Engineer: The target is an RNA polymerase sigma-70 region 4 domain-containing protein from sordariomyceta: MAPNTDIATRALVVALKAPCSGKTSPEVAEISGLSIRQVDRIYARAIENGFDPNARPLILKDEHLRDRPRSGRPAKATE

The starting binder is a nanobody: QVQLQESGGGLVQAGGSLRLSCTTSGFTSGILYMSWFRQAPGEEREFVGAISYSGGRTYYADSVKGRFTISRDNAKNTFYLQMNSLKTEDTAVYYCAALVYDEETGDYIFYWGQGTQVTVSS

Structure prediction before any mutation:
């Protein structure tokens, strides 16, 4: 339930960042309610995972959108 | 495949109002967001606003906040852009777009309509 909602938001972020929409990271952050850093990370990971930003129609796969490894802070406090 | 058709464009005086419609057809069970964009000749496409399919969240560009409202009518598979207090700079071709999840493939697909012209005269 909740993960699917998060994925749909990521799909929106990627769709808005893609050249067909052409929105800047600050614009997408405002639209999505995410930070600029999160917007940039989502889009970069989509590209990294094989998303084709020039496809018509634009197609995003679940694998493009999932938060794969970690947010970059693996050694958190214990519990 | 989803098909999007805009309608309701036309000529309107500054300060006036106009309501655009975006009718969806085809495989529509997975629509997640409906969006409006606009593009003036020689300009880059500009985001206008979006609404989640559930209707729970709306988003607007700063340039249109307070003047434009997006709504939906699920019974007619139609999304609307109500434009009030129109200005000459609102002149553009308006496009609707949809983000659609295809549960058979697992893909998220972004579709565009053909556009409808809005011209605001002073």
């Amino acid at each position: 339930m909740a993960p699917n909602t998060d994925i749909a938001t990521r799909a929106l972020v990627v769709a808005l960042k893609a050249p067909c929409s052409g929105k800047t990271s600050p614009e997408v952050a405002e639209i999505s309610g995410l930070s600029i850093r999160q917007v940039d990370r989502i889009y970069a990971r989509a590209i990294e995972n094989g998303f084709d930003p020039n496809a018509r129609p634009l197609i995003l796969k679940d694998e493009h959108l999932r938060d794969r490894p970690r947010s970059g802070r693996p050694a958190k406090a214990t519990e | 495949q989803v098909q999007l058709q805009e309608s309701g464009g036309g000529l309107v005086q500054a300060g006036g109002s106009l309501r655009l419609s975006c009718t969806t057809s085809g495989f529509t069970s997975g629509i997640l967001y409906m969006s409006w964009f606009r593009q003036a000749p020689g300009e880059e496409r500009e985001f206008v606003g979006a609404i989640s399919y559930s209707g729970g969240r709306t988003y607007y560009a700063d340039s249109v906040k307070g003047r434009f409202t997006i709504s939906r009518d699920n019974a007619k598979n139609t999304f609307y852009l109500q434009m009030n207090s129109l200005k000459t700079e609102d002149t553009a071709v308006y496009y609707c777009a949809a983000l659609v999840y295809d549960e058979e493939t697992g893909d998220y697909i972004f579709y565009w309509g053909q556009g409808t012209q809005v011209t605001v005269s002073s």

Where do they meet?

Analyst: The structures and binding effects here are computed, not measured. Numbering is sequential along each chain. The binder covers a largely nonpolar helical patch, including target Ala8, Ala11, Leu12 and Ala15, and a neighboring loop. In CDR3, binder Tyr108 and Phe110 form backbone hydrogen bonds with that loop's Leu60 and Leu58.

Engineer: Is the E104Y, Y108R, F110R variant an improvement over the start?

Analyst: No, it's predicted to be a large step backward, with no reliable pose. Binder Glu104 has no steady contact, but Tyr108 packs against target Ile7, Ala11 and Leu65, and Phe110 against target Ala15 and Leu58. Charged arginines probably suit those nonpolar surfaces poorly, though no swap is isolated.

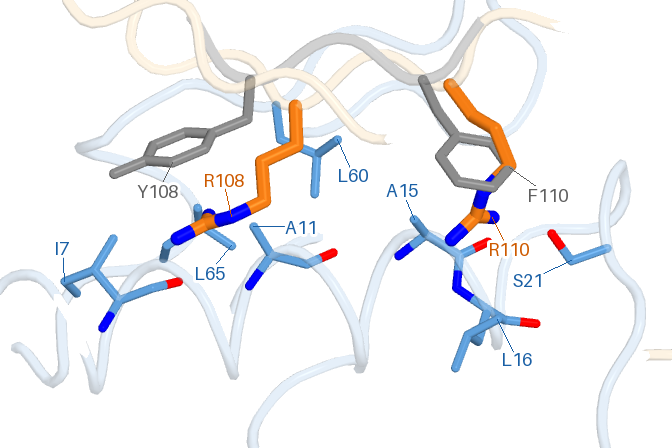
Y108R and F110R are overlaid on the earlier pose near target Ala11 and Ala15, with old side chains gray, new ones orange and target residues blue. These views use one predicted model apiece and draw its polar contacts as dashes; the text counts only contacts that most of the models share.

Engineer: How does Y33S, G106M, I109M fare against the working design, still our starting sequence?

Analyst: It fares far worse in the predictions. Beforehand, binder Tyr33 rests on target Leu12, Gly106 grazes target Leu60 and Asp62, and Ile109 meets target Pro57. The variant can't be placed with confidence, so the cause stays open.

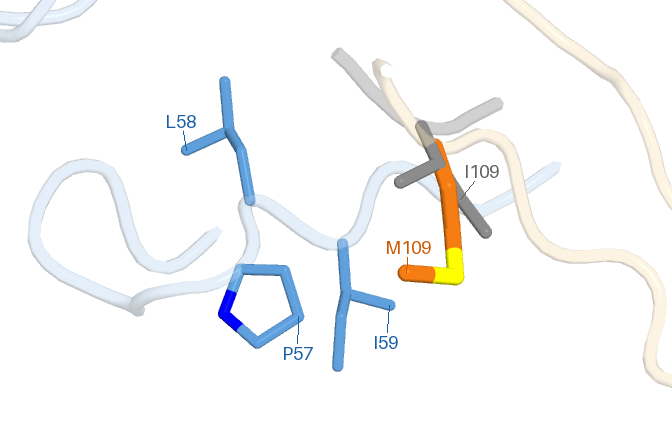
I109M is shown beside target Pro57, Leu58 and Ile59.

Engineer: True or false: D107W, Y108M and I109V together strengthen binding.

Analyst: False; predicted binding gets much weaker, and the pose is uncertain. The step removes binder Asp107's salt bridge to target Lys61, the ring at 108 and some bulk against target Pro57. Any of these could matter.

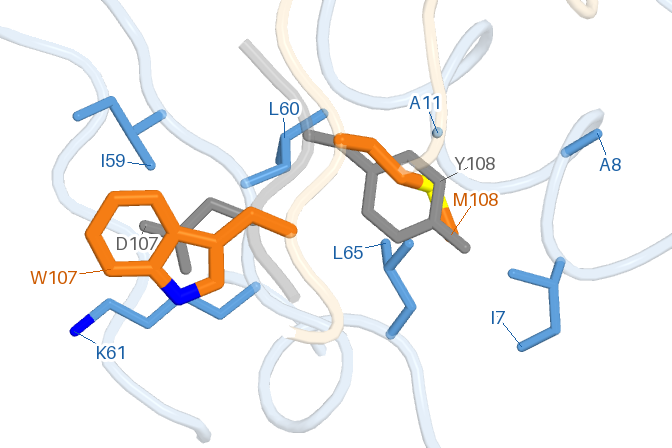
Y108M and D107W appear with target Ile7, Ala11, Ile59 and Lys61.

Engineer: Does combining S54R, I109F and F110Y hurt binding?

Analyst: No, it's predicted to help, and this becomes the working design. Binder Arg54 forms a salt bridge with target Asp6, where serine has no steady contact. Position 109 shifts from target Pro57 to Ile59, while binder Tyr111 picks up the proline. Binder Tyr110 keeps the phenylalanine's contacts and adds target Cys20. The credit belongs to the group.

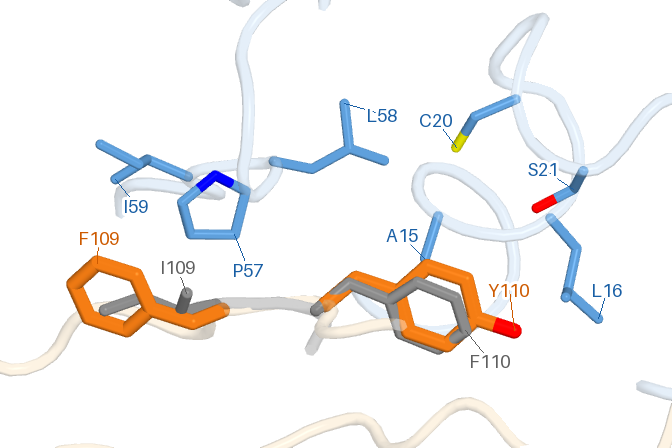
F110Y and I109F appear with target Ala15, Cys20, Pro57 and Ile59.

Engineer: Is S52N, F109I, Y110L an improvement on that?

Analyst: No, it's a large predicted setback, without a dependable pose. Binder Ser52 has no steady contact to lose, but the other swaps remove rings from target Ile59 and from target Ala15, Cys20 and Leu58. Lost packing is plausible, though the effects are entangled.

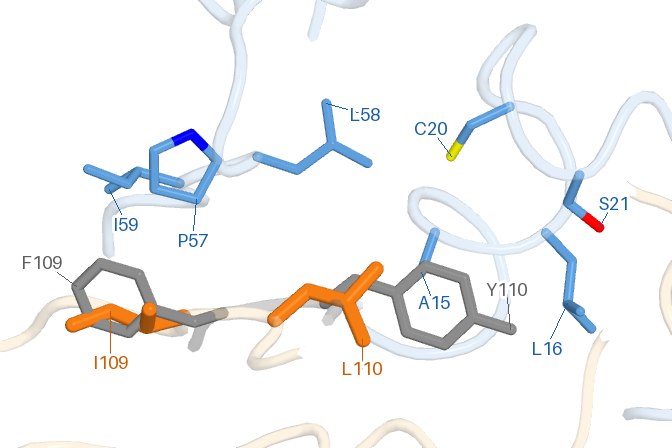
Y110L and F109I are shown near target Ala15, Cys20, Leu58 and Ile59.

Engineer: How does R57V, Y110L, Y111F fare?

Analyst: Far worse, as modelled, with no clear placement. In the working design, binder Arg57 has no steady partner and Tyr111 lies against target Pro57. Sharing Y110L with the previous step casts suspicion on the leucine, which may not fill the ring's space.

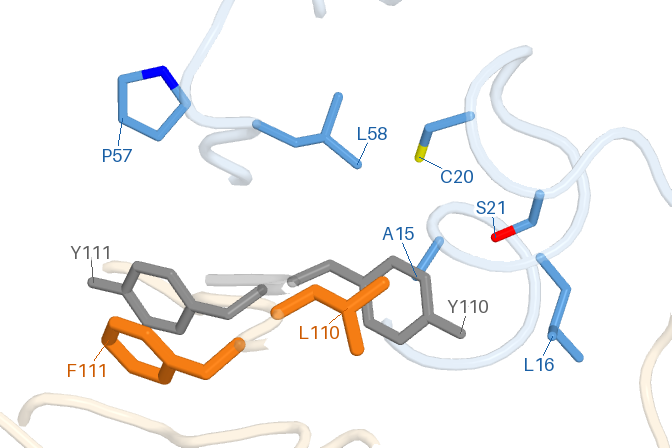
Y110L and Y111F appear beside target Ala15, Cys20 and Pro57.

Engineer: True or false: D107S strengthens binding.

Analyst: False; computed binding gets much weaker. Binder Asp107 both packs against target Lys61 and pairs with its charge, whereas serine only brushes target Ile59, Leu60 and Lys61. The loss could reflect charge, reach or both.

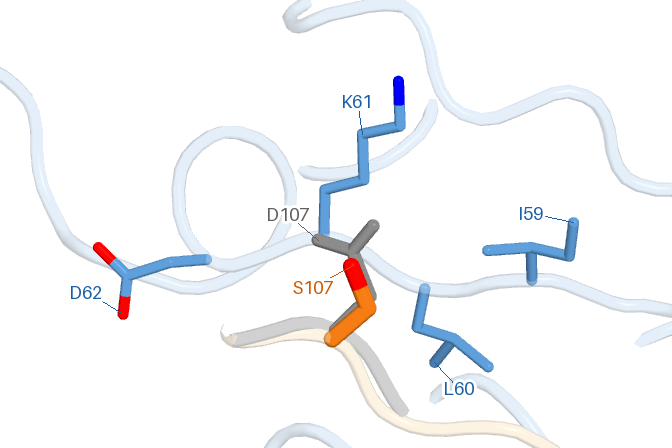
D107S is shown with target Ile59, Leu60 and Lys61.

Engineer: Does Y33L hurt binding?

Analyst: Yes, it hurts predicted binding badly, leaving no trustworthy pose. Binder Tyr33, in CDR1, sits against target Leu12. Leucine is hydrophobic too, so the tyrosine's broad ring or its hydroxyl probably supplies something that greasiness alone can't.

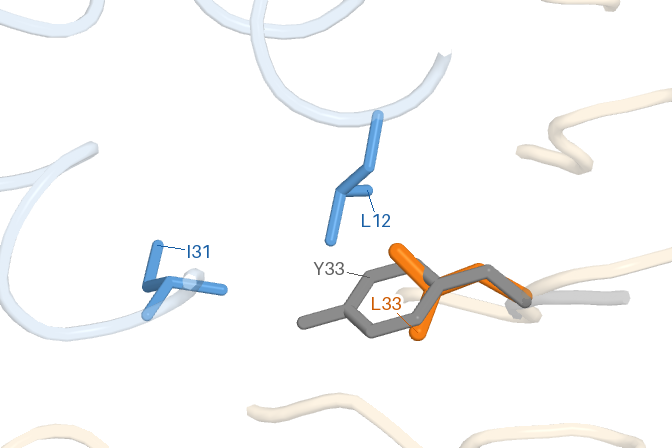
Y33L is overlaid on the earlier pose beside target Leu12 and Ile31.

Engineer: Is Y33P, R57I, D107Q an improvement?

Analyst: No, it's predicted to fall far behind, with its placement unresolved. Binder Arg57 has no steady contact, but the step removes both the ring against target Leu12 and the charge facing target Lys61. Proline may also distort CDR1's backbone.

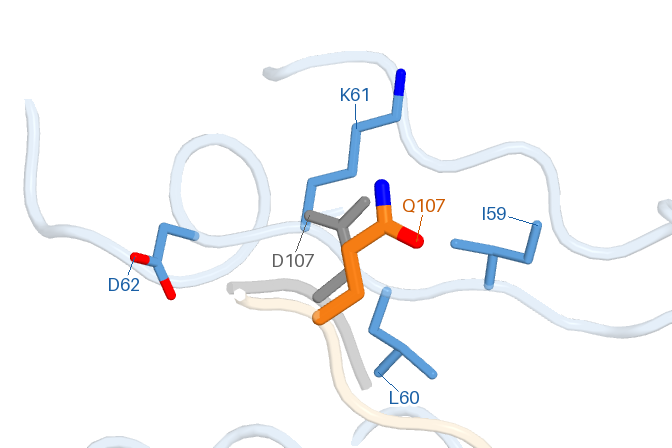
D107Q appears near target Ile59, Lys61 and Asp62.

Engineer: How does S52N fare on its own?

Analyst: It fares better in the predictions and joins the working design. In CDR2, binder Ser52 has no steady contact, while asparagine lightly touches target Leu12 and Ile31. Such faint contacts don't fully explain the gain. Its earlier appearance in a losing combination shows how a group can hide a useful swap.

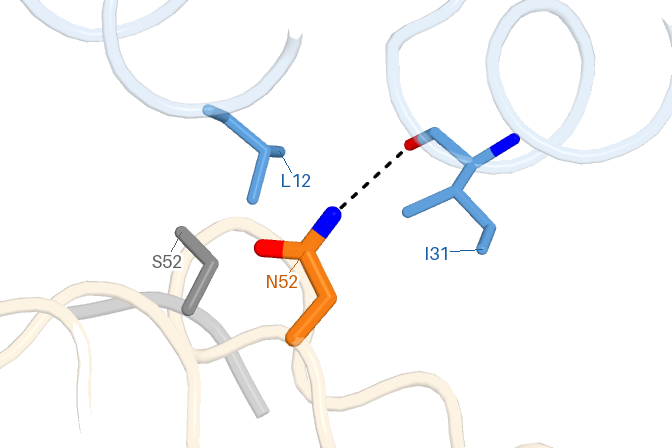
S52N is shown beside target Leu12 and Ile31.

Engineer: True or false: Y33A, L99I and Y108W together strengthen binding.

Analyst: False; modelled binding gets far weaker, and no convincing pose emerges. Binder Tyr33 now covers target Leu12, Leu16 and Ile31, while binder Leu99 and Tyr108 both meet target Ala11 and its neighbors. The replacements are all nonpolar but differ in size or branching, which suggests that shape matters here.

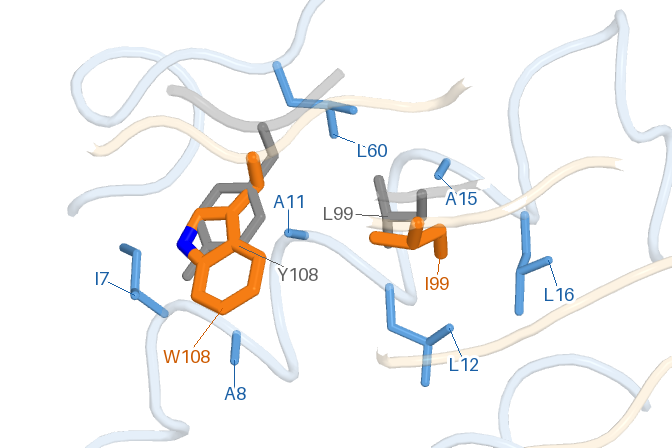
Y108W and L99I appear with target Ile7, Ala11, Leu12 and Ala15.

Engineer: Does D107N hurt binding?

Analyst: No, predicted binding is essentially unchanged, and the working design keeps Asp107. Asparagine gives up the salt bridge but packs against target Ile59 and Lys61. Set beside serine's result, this suggests that aspartate's size and shape matter more than its charge.

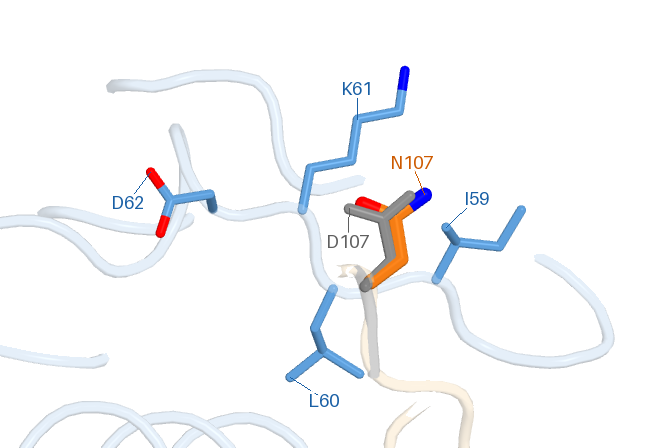
D107N is shown with target Ile59 and Lys61.

Engineer: Is L99K an improvement?

Analyst: No, it's a large step backward in the predictions, with no reliable pose. Binder Leu99, in CDR3, nestles against target Ala11, Leu12 and Ala15. Lysine would probably bury a charge there with nothing to balance it.

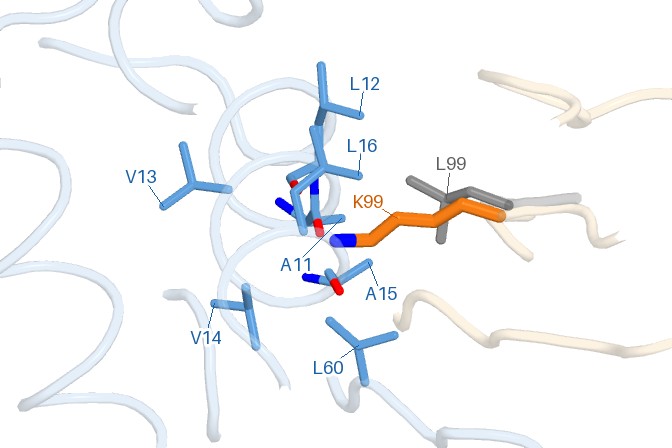
L99K is overlaid on the earlier pose near target Ala11, Leu12 and Ala15.

Engineer: How does N52T fare?

Analyst: It's predicted to fare far worse and can't be placed confidently. Binder Asn52 only skims target Leu12 and Ile31, so contacts don't explain a drop this large. Threonine branches next to the backbone, unlike serine or asparagine, and might disturb CDR2.

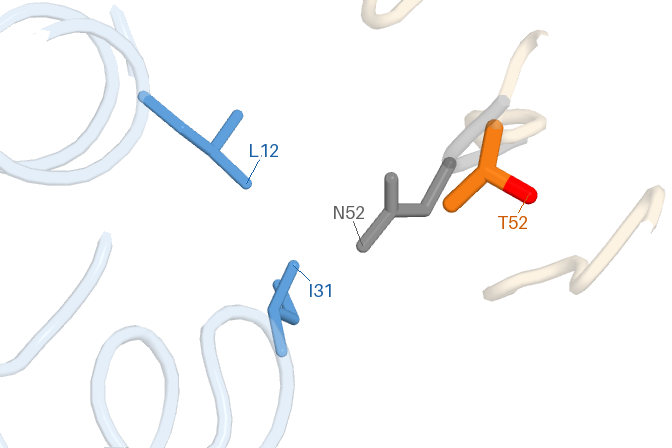
N52T is overlaid on the earlier pose beside target Leu12 and Ile31.

Engineer: True or false: R54Q strengthens binding.

Analyst: False; predicted binding gets weaker. In this working design, binder Arg54 only grazes target Ala8 and Thr9, and glutamine grazes target Thr5 instead. Losing a positive charge near target Asp6 may contribute, although the earlier salt bridge is absent from this pose.

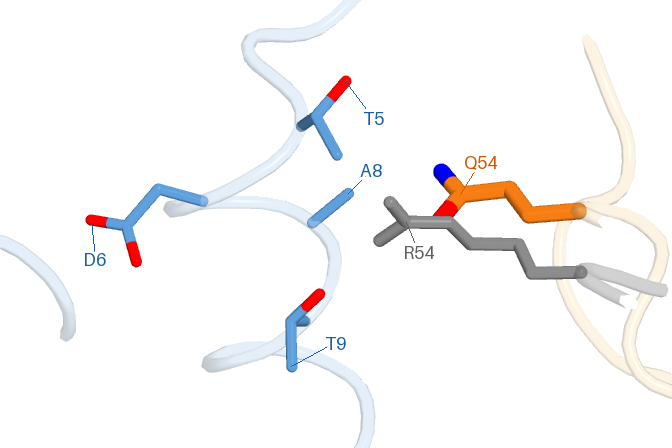
R54Q appears with target Thr5, Asp6, Ala8 and Thr9.

Engineer: Does combining T28G, Y101L and Y110L hurt binding?

Analyst: Yes, computed binding suffers greatly, and the pose is uncertain. Binder Thr28 and Tyr101 have no steady contacts, whereas Tyr110 lies against target Ala15, Cys20 and Leu58. Leucine at 110 again accompanies a large loss, though again alongside other swaps.

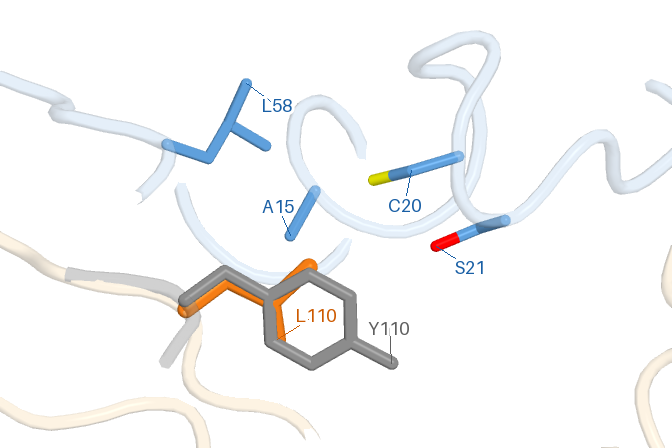
Y110L is shown near target Ala15, Cys20 and Leu58.

Engineer: Is E103R, E104I, F109I an improvement?

Analyst: Yes, a predicted improvement, and all three enter the working design. Binder position 109 returns to isoleucine, trading target Ile59 for Pro57. CDR3 positions 103 and 104 make no steady contact before or after. Replacing their negative charges might alter the loop's shape or electrostatics, but the contacts don't account for the gain.

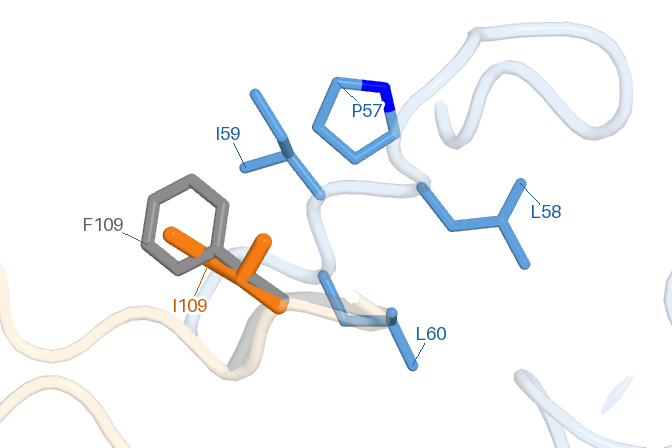
F109I appears beside target Pro57 and Ile59.

Engineer: How does I31L, T58A, D107N fare?

Analyst: It fares worse, as modelled, so the working design stands. Binder positions 31 and 58 have no steady contact either way. Asn107 packs against target Ile59 and Lys61 without the salt bridge, and binder Arg54 trades a hydrogen bond to target Thr9 for contact with Ala8. Since D107N alone is neutral in the earlier design, it can't simply take the blame.

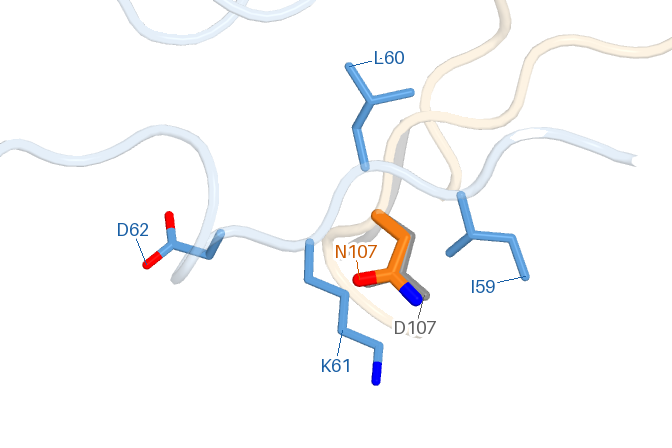
D107N is shown near target Ile59, Leu60 and Lys61.

Engineer: Which design is best overall?

Analyst: The one carrying S52N, S54R, E103R, E104I and F110Y: QVQLQESGGGLVQAGGSLRLSCTTSGFTSGILYMSWFRQAPGEEREFVGAINYRGGRTYYADSVKGRFTISRDNAKNTFYLQMNSLKTEDTAVYYCAALVYDRITGDYIYYWGQGTQVTVSS

It's predicted to bind far better than the start, with moderate confidence in its interface.

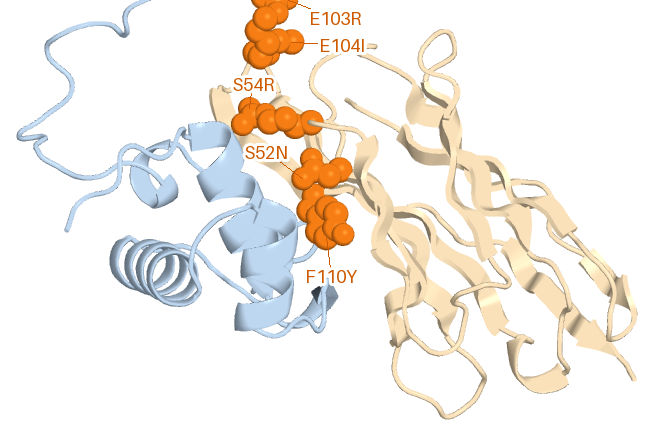
The final complex shows the target in pale blue and the binder in pale orange, with side chains that differ from the start as orange spheres.

Engineer: What does this target want from a binder?

Analyst: The predictions favor well-fitted nonpolar side chains on its helices: binder Tyr33 against target Leu12, Leu16 and Ile31, and binder Leu99 against target Leu12 and Ala15. They also favor tyrosines at binder 108 and 110, whose rings cover the helical patch while their backbones pair with target Leu60 and Leu58, though that evidence comes from combined swaps.

Around this core, they favor binder Asn52, Arg54 near target Asp6 and Thr9, and aspartate or possibly asparagine at 107 against target Lys61. Binder position 109 accommodates isoleucine or phenylalanine. They disfavor lysine at 99, leucine at 33, threonine at 52, glutamine at 54, serine at 107 and, less certainly, losing the ring at 108 or 110.